The binder, an antibody Fv, covered a surface of a DUF6471 domain-containing protein from Gammaproteobacteria where helices met loops. Along one side ran a mix of lysines and nonpolar residues, and beside it lay a strongly acidic stretch.

Target sequence: MNPDQNIKNRHSLSPYKLAITRYIRSSLALKGMKYEDLSMALDKKGICMTPENLRSKTHKGMFSADLFAVIVDVLELEDTALQEILKQVKNV

Starting design: VH: QVQLVQSGAEVKKPGASVKVSCKASGYTFTSYSIHWVRQAPGQGLEWIGKILVFFELTHFNQKFEDRATLTVDRSTSTVYMELSSLRSEDTAVYYCAKRDPSFLAYWGQGTTVTVSS VL: DIQMTQSPSSLSASVGDRVTITCRTSGNVRKMFAWYQQKPGKAPKLLIYNIDILADAVPSRFSGSGSGTDYTLTISSLQPEDFATYYCQHNWFNDVTFGGGTKVEIK

Folding the sequences together gives this model.
């Protein structure tokens, strides 16, 4: 992929990244959870992620699909996650 | 107008299995999990487990992992809870329930299961 | 694996009384805490969620409070329809646990 396509992709994906960032942050806030709590829950699943690493990935809105799926499962967001994220993208 | 309608009362002998149905309506069935909770006579509420309908992925209370099974029929928007190797202490009212969004806001009417010899 | 201790197990009260029910958790559940009301022969009804938010159509005489490991349900002025059993519940990383219940009876 050439450099110009990378810049175009970043622009096109930006609304989706922002929606993911806002959704995860608001979900943690609603549950009163810190990244330390999420890190501990992932560790019980055998997934080693520091609170700092999780905070950084959330800020960027950039999770691998498998990691995002586990976070949705652990935070019990399976009922609303995709619909709420896509709803926010449409409003941008 | 979310509704959860459960199957009728069951009487079983020890060692048998029971299968309770929960028919959902008023929402997109595959987008939400269904939880199961039981209540023995004169006792409190006990969470059995949940099924994420879309993925048919289950989570159980460790107490029930060996004996409980959750399945779905998407064509009828119905979840089934099966409990095997029944004992007298499994006598209870069994409820299905749905979150909105994070806590159990909608409950079925309950299904009485009686285990006696 | 977060345990719940709900107290008292029962209480007697008169219409108009202020009633307080407590739950203690063995670990911090943050805001993943709820209260349910159950009348005989009926399914439980969600009363309060996320510690202090009233569910739809729940009267304002009900309130929730607490943080960390200590949580309280308060009924400011008990009404005839409030005689029921009350359950606390936490939901922590697919660990769903209910308290033992508090039966509120007419004095």
């Amino acid at each position: 992929m050439n450099p110009d396509q990378n810049i175009k992709n970043r622009h096109s994906l930006s609304p989706y990244k922002l929606a993911i960032t806002r959704y995860i942050r608001s979900s943690l806030a609603l549950k009163g959870m810190k990244y330390e709590d999420l890190s501990m829950a992932l560790d019980k699943k055998g997934i080693c992620m520091t609170p700092e690493n999780l905070r950084s990935k959330t800020h960027k809105g950039m999770f691998s699909a498998d990691l995002f799926a586990v976070i949705v499962d652990v935070l019990e967001l399976e009922d609303t996650a995709l619909q709420e994220i896509l709803k926010q993208v449409k409003n941008v | 107008q979310v509704q959860l309608v459960q199957s009728g009362a069951e009487v079983k002998k020890p060692g048998a299995s029971v299968k309770v149905s929960c028919k959902a309506s008023g929402y997109t069935f595959t987008s939400y999990s269904i939880h199961w909770v039981r209540q023995a006579p004169g006792q409190g509420l006990e969470w059995i487990g949940k099924i994420l309908v879309f993925f048919e992925l289950t989570h159980f209370n460790q107490k029930f992992e060996d004996r409980a099974t959750l399945t779905v029929d998407r064509s009828t928007s119905t979840v089934y809870m099966e409990l095997s190797s029944l004992r007298s202490e499994d006598t209870a009212v069994y409820y299905c329930a749905k979150r909105d969004p994070s806590f159990l806001a909608y409950w079925g009417q309950g299904t009485t299961v009686t285990v006696s010899s | 694996d977060i345990q719940m201790t709900q107290s008292p197990s029962s209480l007697s009260a008169s219409v108009g009384d202020r009633v307080t029910i407590t739950c203690r958790t063995s670990g911090n559940v943050r805001k993943m805490f709820a209260w349910y009301q159950q009348k005989p022969g009926k399914a439980p009804k969600l009363l309060i969620y996320n510690i202090d938010i009233l569910a739809d159509a729940v009267p304002s005489r009900f309130s929730g409070s607490g943080s960390g490991t200590d949580y309280t349900l308060t009924i400011s002025s008990l009404q005839p329809e409030d005689f029921a059993t009350y359950y606390c519940q936490h939901n922590w990383f697919n660990d769903v646990t209910f308290g033992g219940g508090t039966k509120v009876e007419i004095k």

None of these binders was made or tested, and all structures and binding effects were computed. Numbering is sequential along each chain. Binder residues are marked VH or VL, and unmarked residues belong to the target.

At the start, VH and the VL CDR-L3 loop faced the acidic Asp73, Glu76, Glu78 and Asp79. VL also covered Lys31 through Lys34 and the helical residues Asp37, Ala41 and Val74.

## Variant 1: VL 30 and 31

With VL R30G and K31N, computed binding went down. In CDR-L1, VL Arg30 had formed a salt bridge with Asp37, while VL Lys31 had made a backbone hydrogen bond with the target's Lys31. Glycine could not replace that salt bridge, but the variant had no reliable pose to show which change mattered.

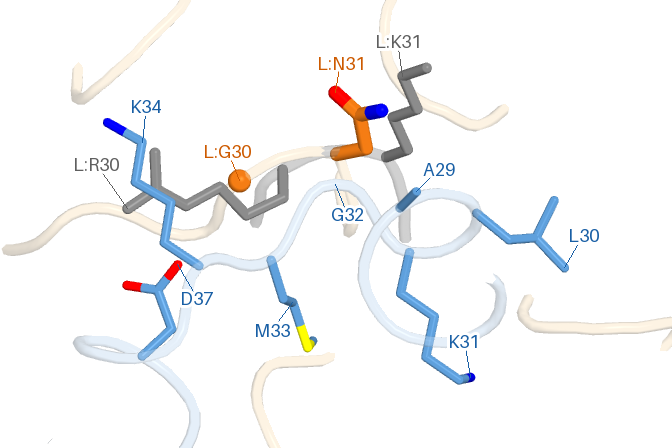
VL R30G and K31N near target Lys31, Gly32 and Asp37, with old side chains gray, new ones orange and target residues blue. Throughout, dashed lines are the polar contacts of just the one model drawn; the description keeps to bonds found in a majority of the models.

## Variant 2: VH 102

VH S102T left predicted affinity about the same. Serine at this CDR-H3 position only grazed Lys31, and threonine, larger by a methyl group, did likewise. The starting design remained the running best.

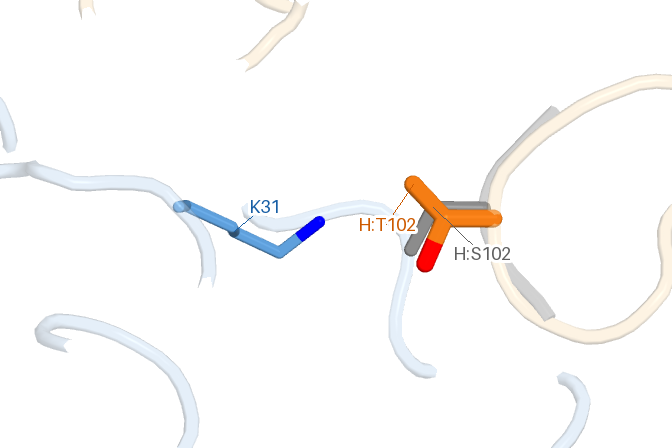
VH S102T beside target Lys31.

## Variant 3: VL 50

VL N50K ranked lower. The CDR-L2 asparagine had only brushed Leu30, and the lysine variant could not be placed with confidence. So faint an original contact did not explain the drop.

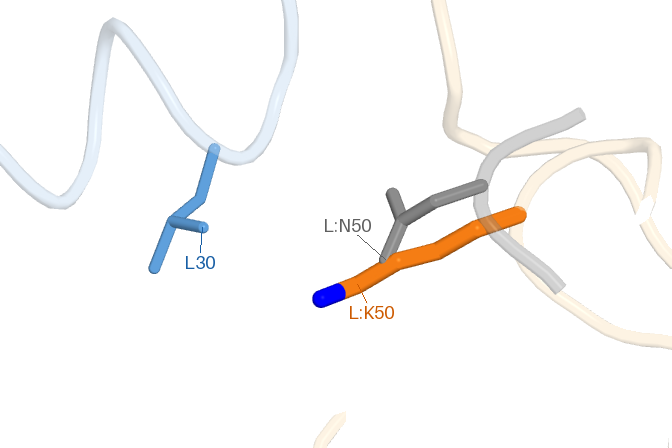
VL N50K beside target Leu30.

## Variant 4: VH 31 and VL 93

Combining VH S31A with VL F93M gave what was expected to be a weaker binder. VH Ser31 had been peripheral, whereas VL Phe93 in CDR-L3 had rested against Met33, Asp37, Ala41 and Val74. Flexible methionine may have filled that patch less well than a ring, though the pose was uncertain and neither change was tried alone.

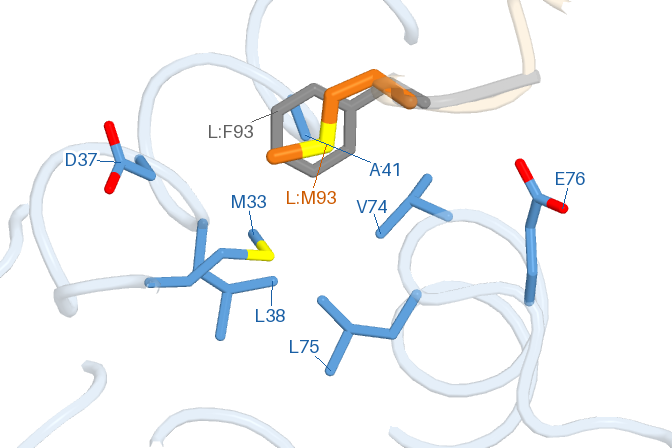
VL F93M among target Met33, Asp37, Ala41 and Val74.

## Variant 5: VH 50 and 52, VL 30

Predicted affinity decreased with VH K50R, VH L52F and VL R30L. In CDR-H2, VH Lys50 had bridged Glu76 and Glu78, and VH Leu52 had leaned on Glu78. Both became bulkier, while VL 30 lost the charge that paired with Asp37. No dependable pose emerged, and any of these could have contributed.

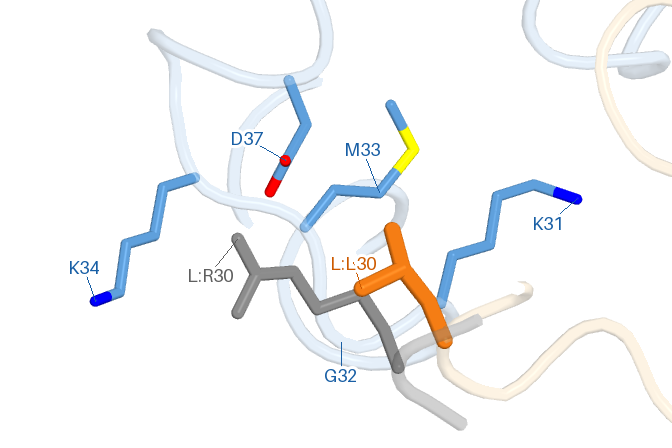
VL R30L near target Gly32, Met33 and Asp37.

## Variant 6: VH 50 and 59

The pair VH K50H and H59K ranked lower. It removed the lysine serving Glu76 and Glu78, along with the histidine hydrogen-bonded to Asp73. The new arrangement was unresolved, but shorter, mostly neutral histidine was plausibly a poor substitute between two carboxylates.

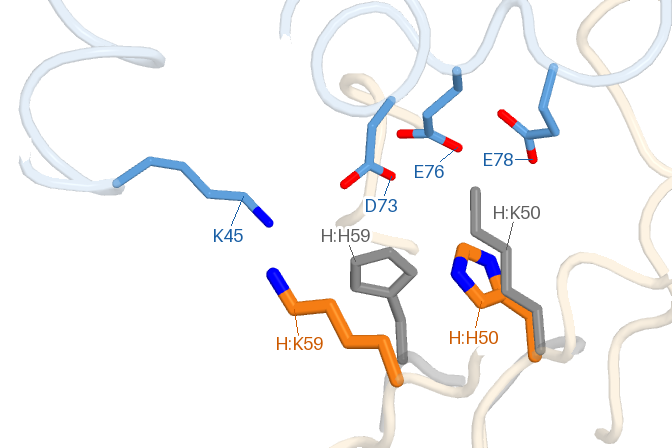
VH K50H and H59K, laid onto the earlier design's pose, with target Asp73, Glu76 and Glu78.

## Variant 7: VH 32 and 33, VL 30

Computed binding held roughly steady with VH Y32H, VH S33G and VL R30K. In CDR-H1, histidine lay against Asp79 as tyrosine had, and glycine kept the backbone hydrogen bond to it while giving up the side-chain one. VL Lys30 still paired with Asp37 but no longer reached Met33.

Elsewhere, VL gained contact with Leu30, and its CDR-L3 aromatics drew away from Asp37. Gains and losses may have cancelled, and the starting design stayed in place.

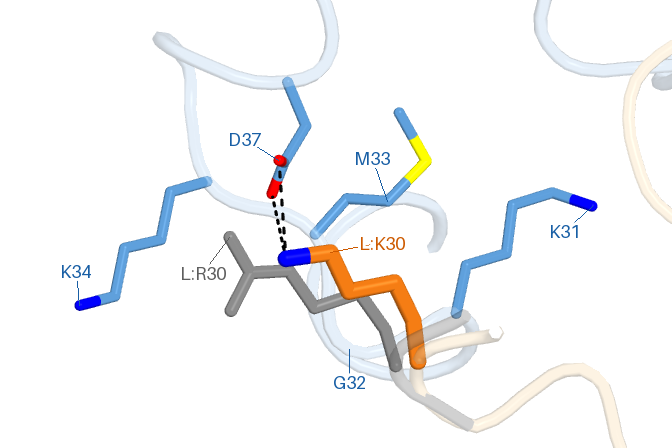
VL R30K near target Gly32, Met33 and Asp37.

## Variant 8: VH 102 and VL 31

VH S102D with VL K31L increased predicted affinity. VH Asp102 formed a salt bridge with the target's Lys31, which serine had scarcely reached. VL Leu31 kept the backbone hydrogen bond and the contacts with Lys31 and Gly32, while removing a positive charge from that neighborhood.

VL Met32 also gained Met33, and VL Phe93 gained Leu75. Better charge matching around Lys31 was a likely reason, though the credit could not be divided. Both changes entered the running best.

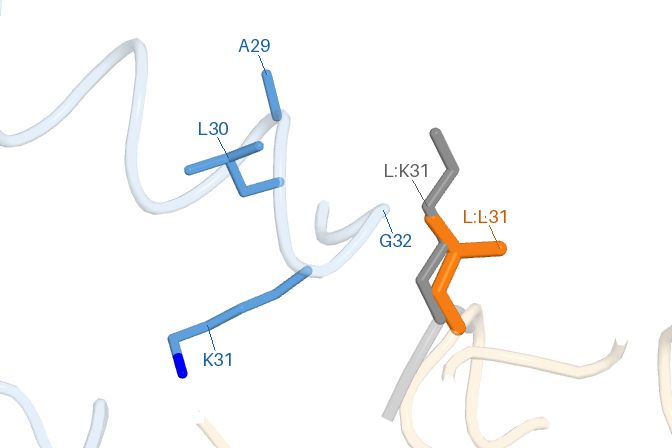
VL K31L beside target Lys31 and Gly32.

## Variant 9: VH 99

Computed binding fell sharply with VH R99A. This CDR-H3 arginine had made salt bridges with Glu76, Glu78 and Asp79, plus a hydrogen bond to the Glu76 backbone. Alanine could supply none of them, and no convincing pose remained. Made alone, the change marked VH Arg99 as a likely anchor.

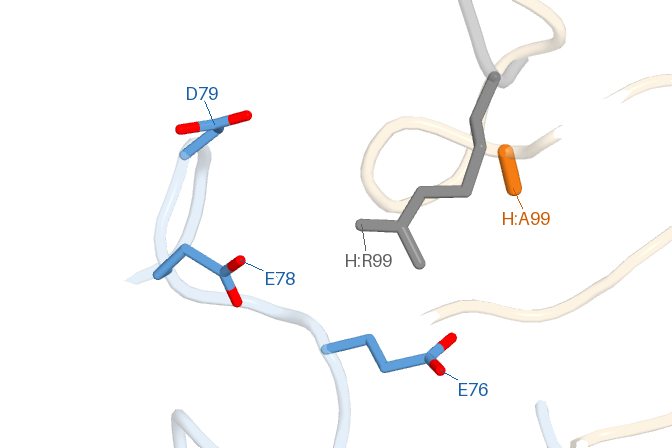
VH R99A facing target Glu76, Glu78 and Asp79.

## Variant 10: VH 31 and VL 30

A variant carrying VH S31K and VL R30K was expected to be a weaker binder. VH 31 traded a hydrogen bond with Gln83 for glancing contacts. VL Lys30 retained the Asp37 salt bridge but let go of Met33 and Lys34, and VL Phe93 lost Leu75. Keeping the charge apparently did not make up for the reduced contact.

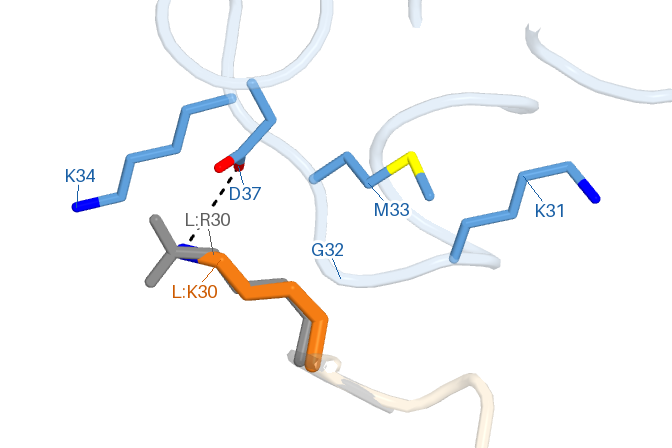
VL R30K with target Met33, Lys34 and Asp37.

## Variant 11: VL 30

On its own, VL R30K ranked far lower, and its pose was uncertain. Arginine had lain along Gly32, Met33 and Lys34 while pairing with Asp37, a combination its broad, flat guanidinium group may have suited better than lysine's small tip. Lysine had fared less badly in variants 7 and 10, so its cost seemed to depend on the surrounding sequence.

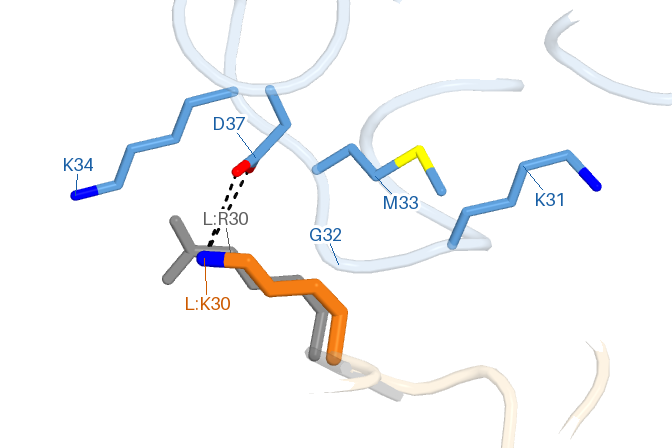
VL R30K alongside target Gly32, Met33, Lys34 and Asp37.

## Variant 12: VL 31 and 92

VL L31Y and W92N brought a large decrease in predicted affinity. VL Leu31 had sat against Lys31 and Gly32, and VL Trp92 had covered Met33 and Asp37. Tyrosine may have crowded the first site, or asparagine left the second bare. Without a trustworthy pose, these remained guesses.

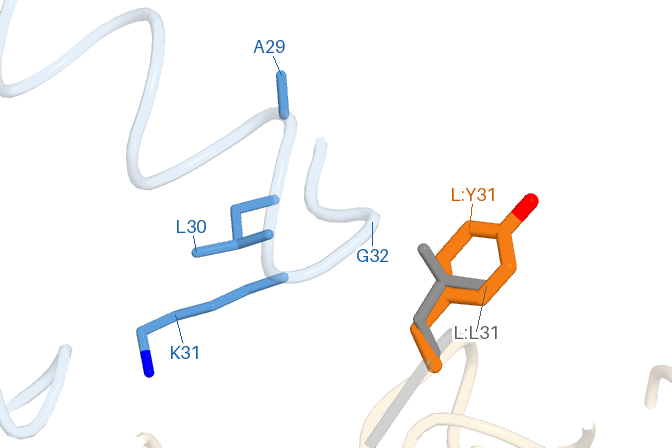
VL L31Y near target Lys31 and Gly32.

## Variant 13: VH 99 and VL 30

With VH R99S and VL R30P, computed binding went down steeply. Both arginines were gone, one from the Glu76 loop and the other from Asp37, and proline also restricted the CDR-L1 backbone. The complex could not be modelled reliably, in keeping with the separate replacements in variants 9 and 11.

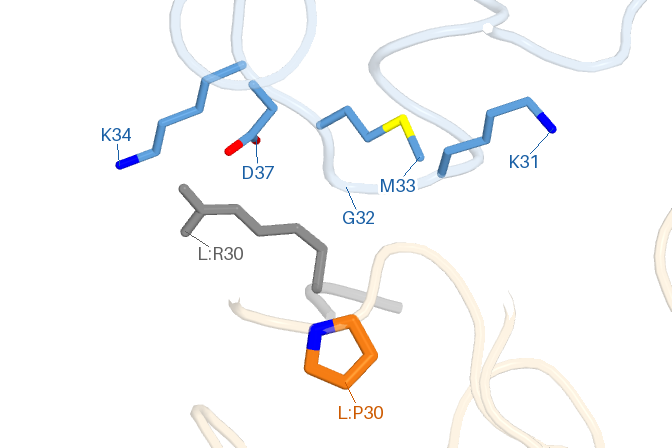
VL R30P, laid onto the earlier design's pose, near target Gly32, Met33 and Asp37.

## Variant 14: VL 96

VL V96Y was expected to be a stronger binder. Valine at this CDR-L3 position had made no lasting contact with the target. Tyrosine was long enough to lie against Glu76 and hydrogen-bond to it, which apparently outweighed the loss of the salt bridge between VH Arg99 and Glu78. This variant became the running best.

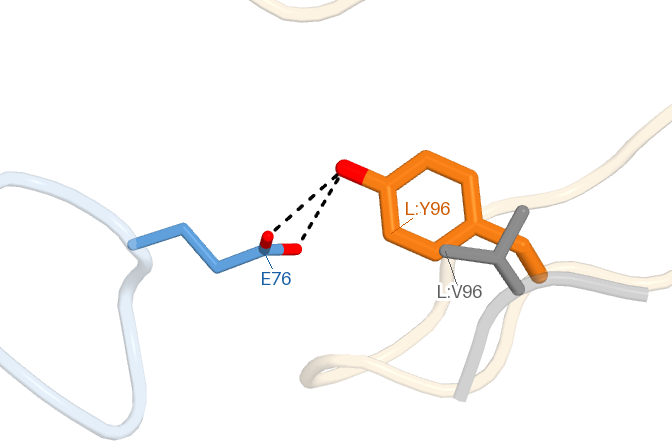
VL V96Y beside target Glu76.

## Variant 15: VH 32 and 33, VL 52

Together, VH Y32H, VH S33G and VL D52N ranked higher. VH His32 added a hydrogen bond to Asp79, while VH Gly33 lost the backbone bond that serine had made. VL 52 stayed clear of the target, and VH Arg99 came near the like-charged Lys31.

These mixed contacts did not clearly explain the gain, and the same VH pair had been part of a neutral result in variant 7. All three changes were carried forward.

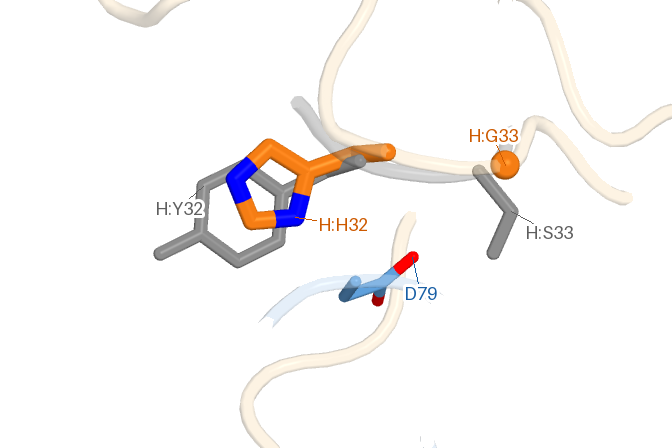
VH Y32H and S33G beside target Asp79.

## Variant 16: VL 30 and 93

Predicted affinity dropped greatly with VL R30L and F93Q. VL Leu30 touched Met33 and Asp37 but could form no salt bridge. VL Gln93 hydrogen-bonded to Lys44, abandoning the patch of Met33, Asp37, Leu38, Ala41, Val74 and Leu75 that phenylalanine had covered. New polar contacts, including VH Ser31 with Gln83, seemed poor compensation.

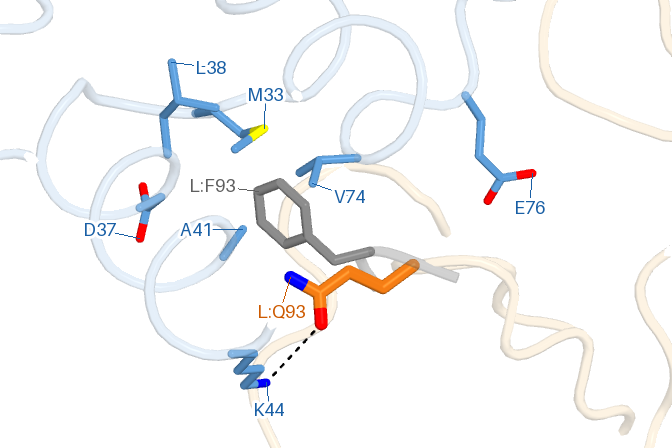
VL F93Q among target Met33, Leu38, Ala41, Lys44 and Val74.

## Variant 17: VH 32 and 99, VL 93

The combination of VH H32Y, VH R99K and VL F93I ranked much lower. VH Tyr32 touched Thr80 in place of Asp79. VH Lys99 kept the Glu76 salt bridge but lost the hydrogen bond to its backbone, and VL Ile93 reached only Met33 and Ala41. VL Arg30 and VL Met32 also slipped off Met33. These conservative changes thinned the interface in several places, so none could be singled out.

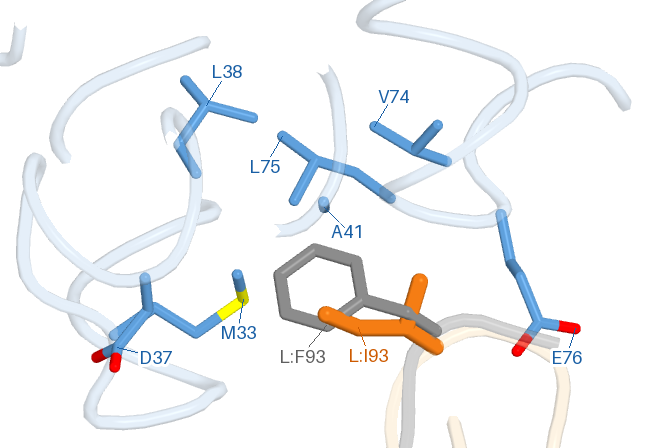
VL F93I among target Met33, Leu38, Ala41, Val74 and Leu75.

## Variant 18: VH 102 and VL 30

VH D102Y with VL R30T was expected to be a far weaker binder. VH Tyr102 lay against Leu30 and Leu77 instead of pairing with Lys31. VL Thr30 touched Met33 and hydrogen-bonded to the Lys31 backbone, but lost Asp37. Although VH Arg99 regained Glu78 and Asp79, the salt bridges given up probably mattered more.

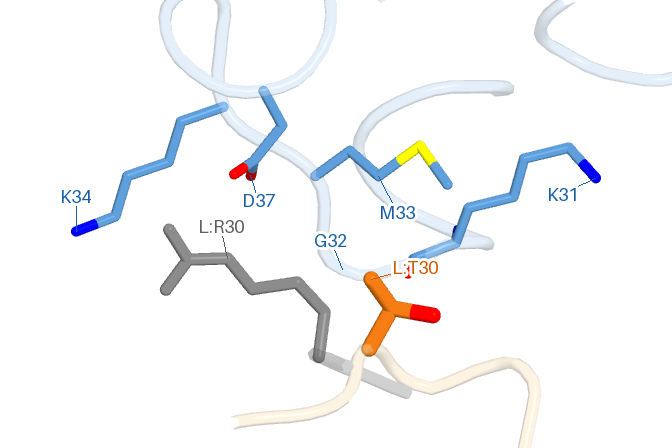
VL R30T near target Lys31, Met33 and Asp37.

## The best design

Variant 15 was the best overall and ranked far higher than the start, with a confidently predicted interface. It carried VH Y32H, S33G and S102D, and VL K31L, D52N and V96Y.

Final design: VH: QVQLVQSGAEVKKPGASVKVSCKASGYTFTSHGIHWVRQAPGQGLEWIGKILVFFELTHFNQKFEDRATLTVDRSTSTVYMELSSLRSEDTAVYYCAKRDPDFLAYWGQGTTVTVSS VL: DIQMTQSPSSLSASVGDRVTITCRTSGNVRLMFAWYQQKPGKAPKLLIYNINILADAVPSRFSGSGSGTDYTLTISSLQPEDFATYYCQHNWFNDYTFGGGTKVEIK

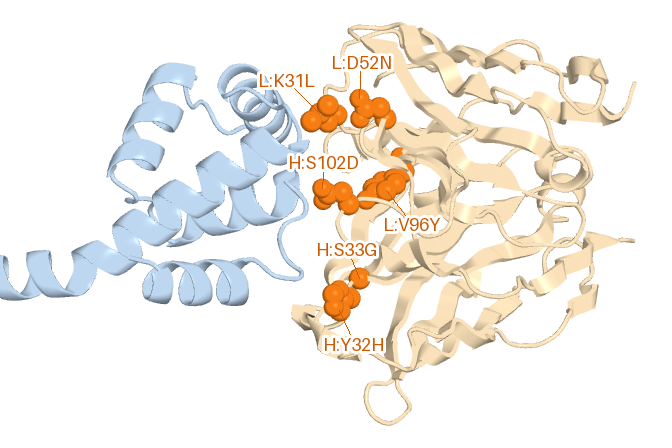
The whole final complex, with the target pale blue, the binder pale orange and side chains that differ from the start as orange spheres.

## What this target wants

On the acidic stretch, the predictions favored positive charges and hydrogen-bond donors. Glu76 was the hub, held by VH Arg99, VH Lys50, VL Asn94 and VL Tyr96. VH Lys50 also reached Glu78, while VH His32 and VH His59 bonded to Asp79 and Asp73.

On the other side, they favored arginine at VL 30 for Asp37, and aromatic rings at VL 92 and 93 over Met33 and its nonpolar neighbors. Around the target's Lys31, the preferred pairing was an acid at VH 102 with leucine at VL 31.

The clearest things to avoid were shortening VH Arg99 and replacing VL Arg30, even with lysine. Lysine at VL 50 was also disfavored. Giving up the CDR-L3 aromatics, VH Lys50 or VH Asp102 lowered computed binding too, though each was only tried alongside other changes.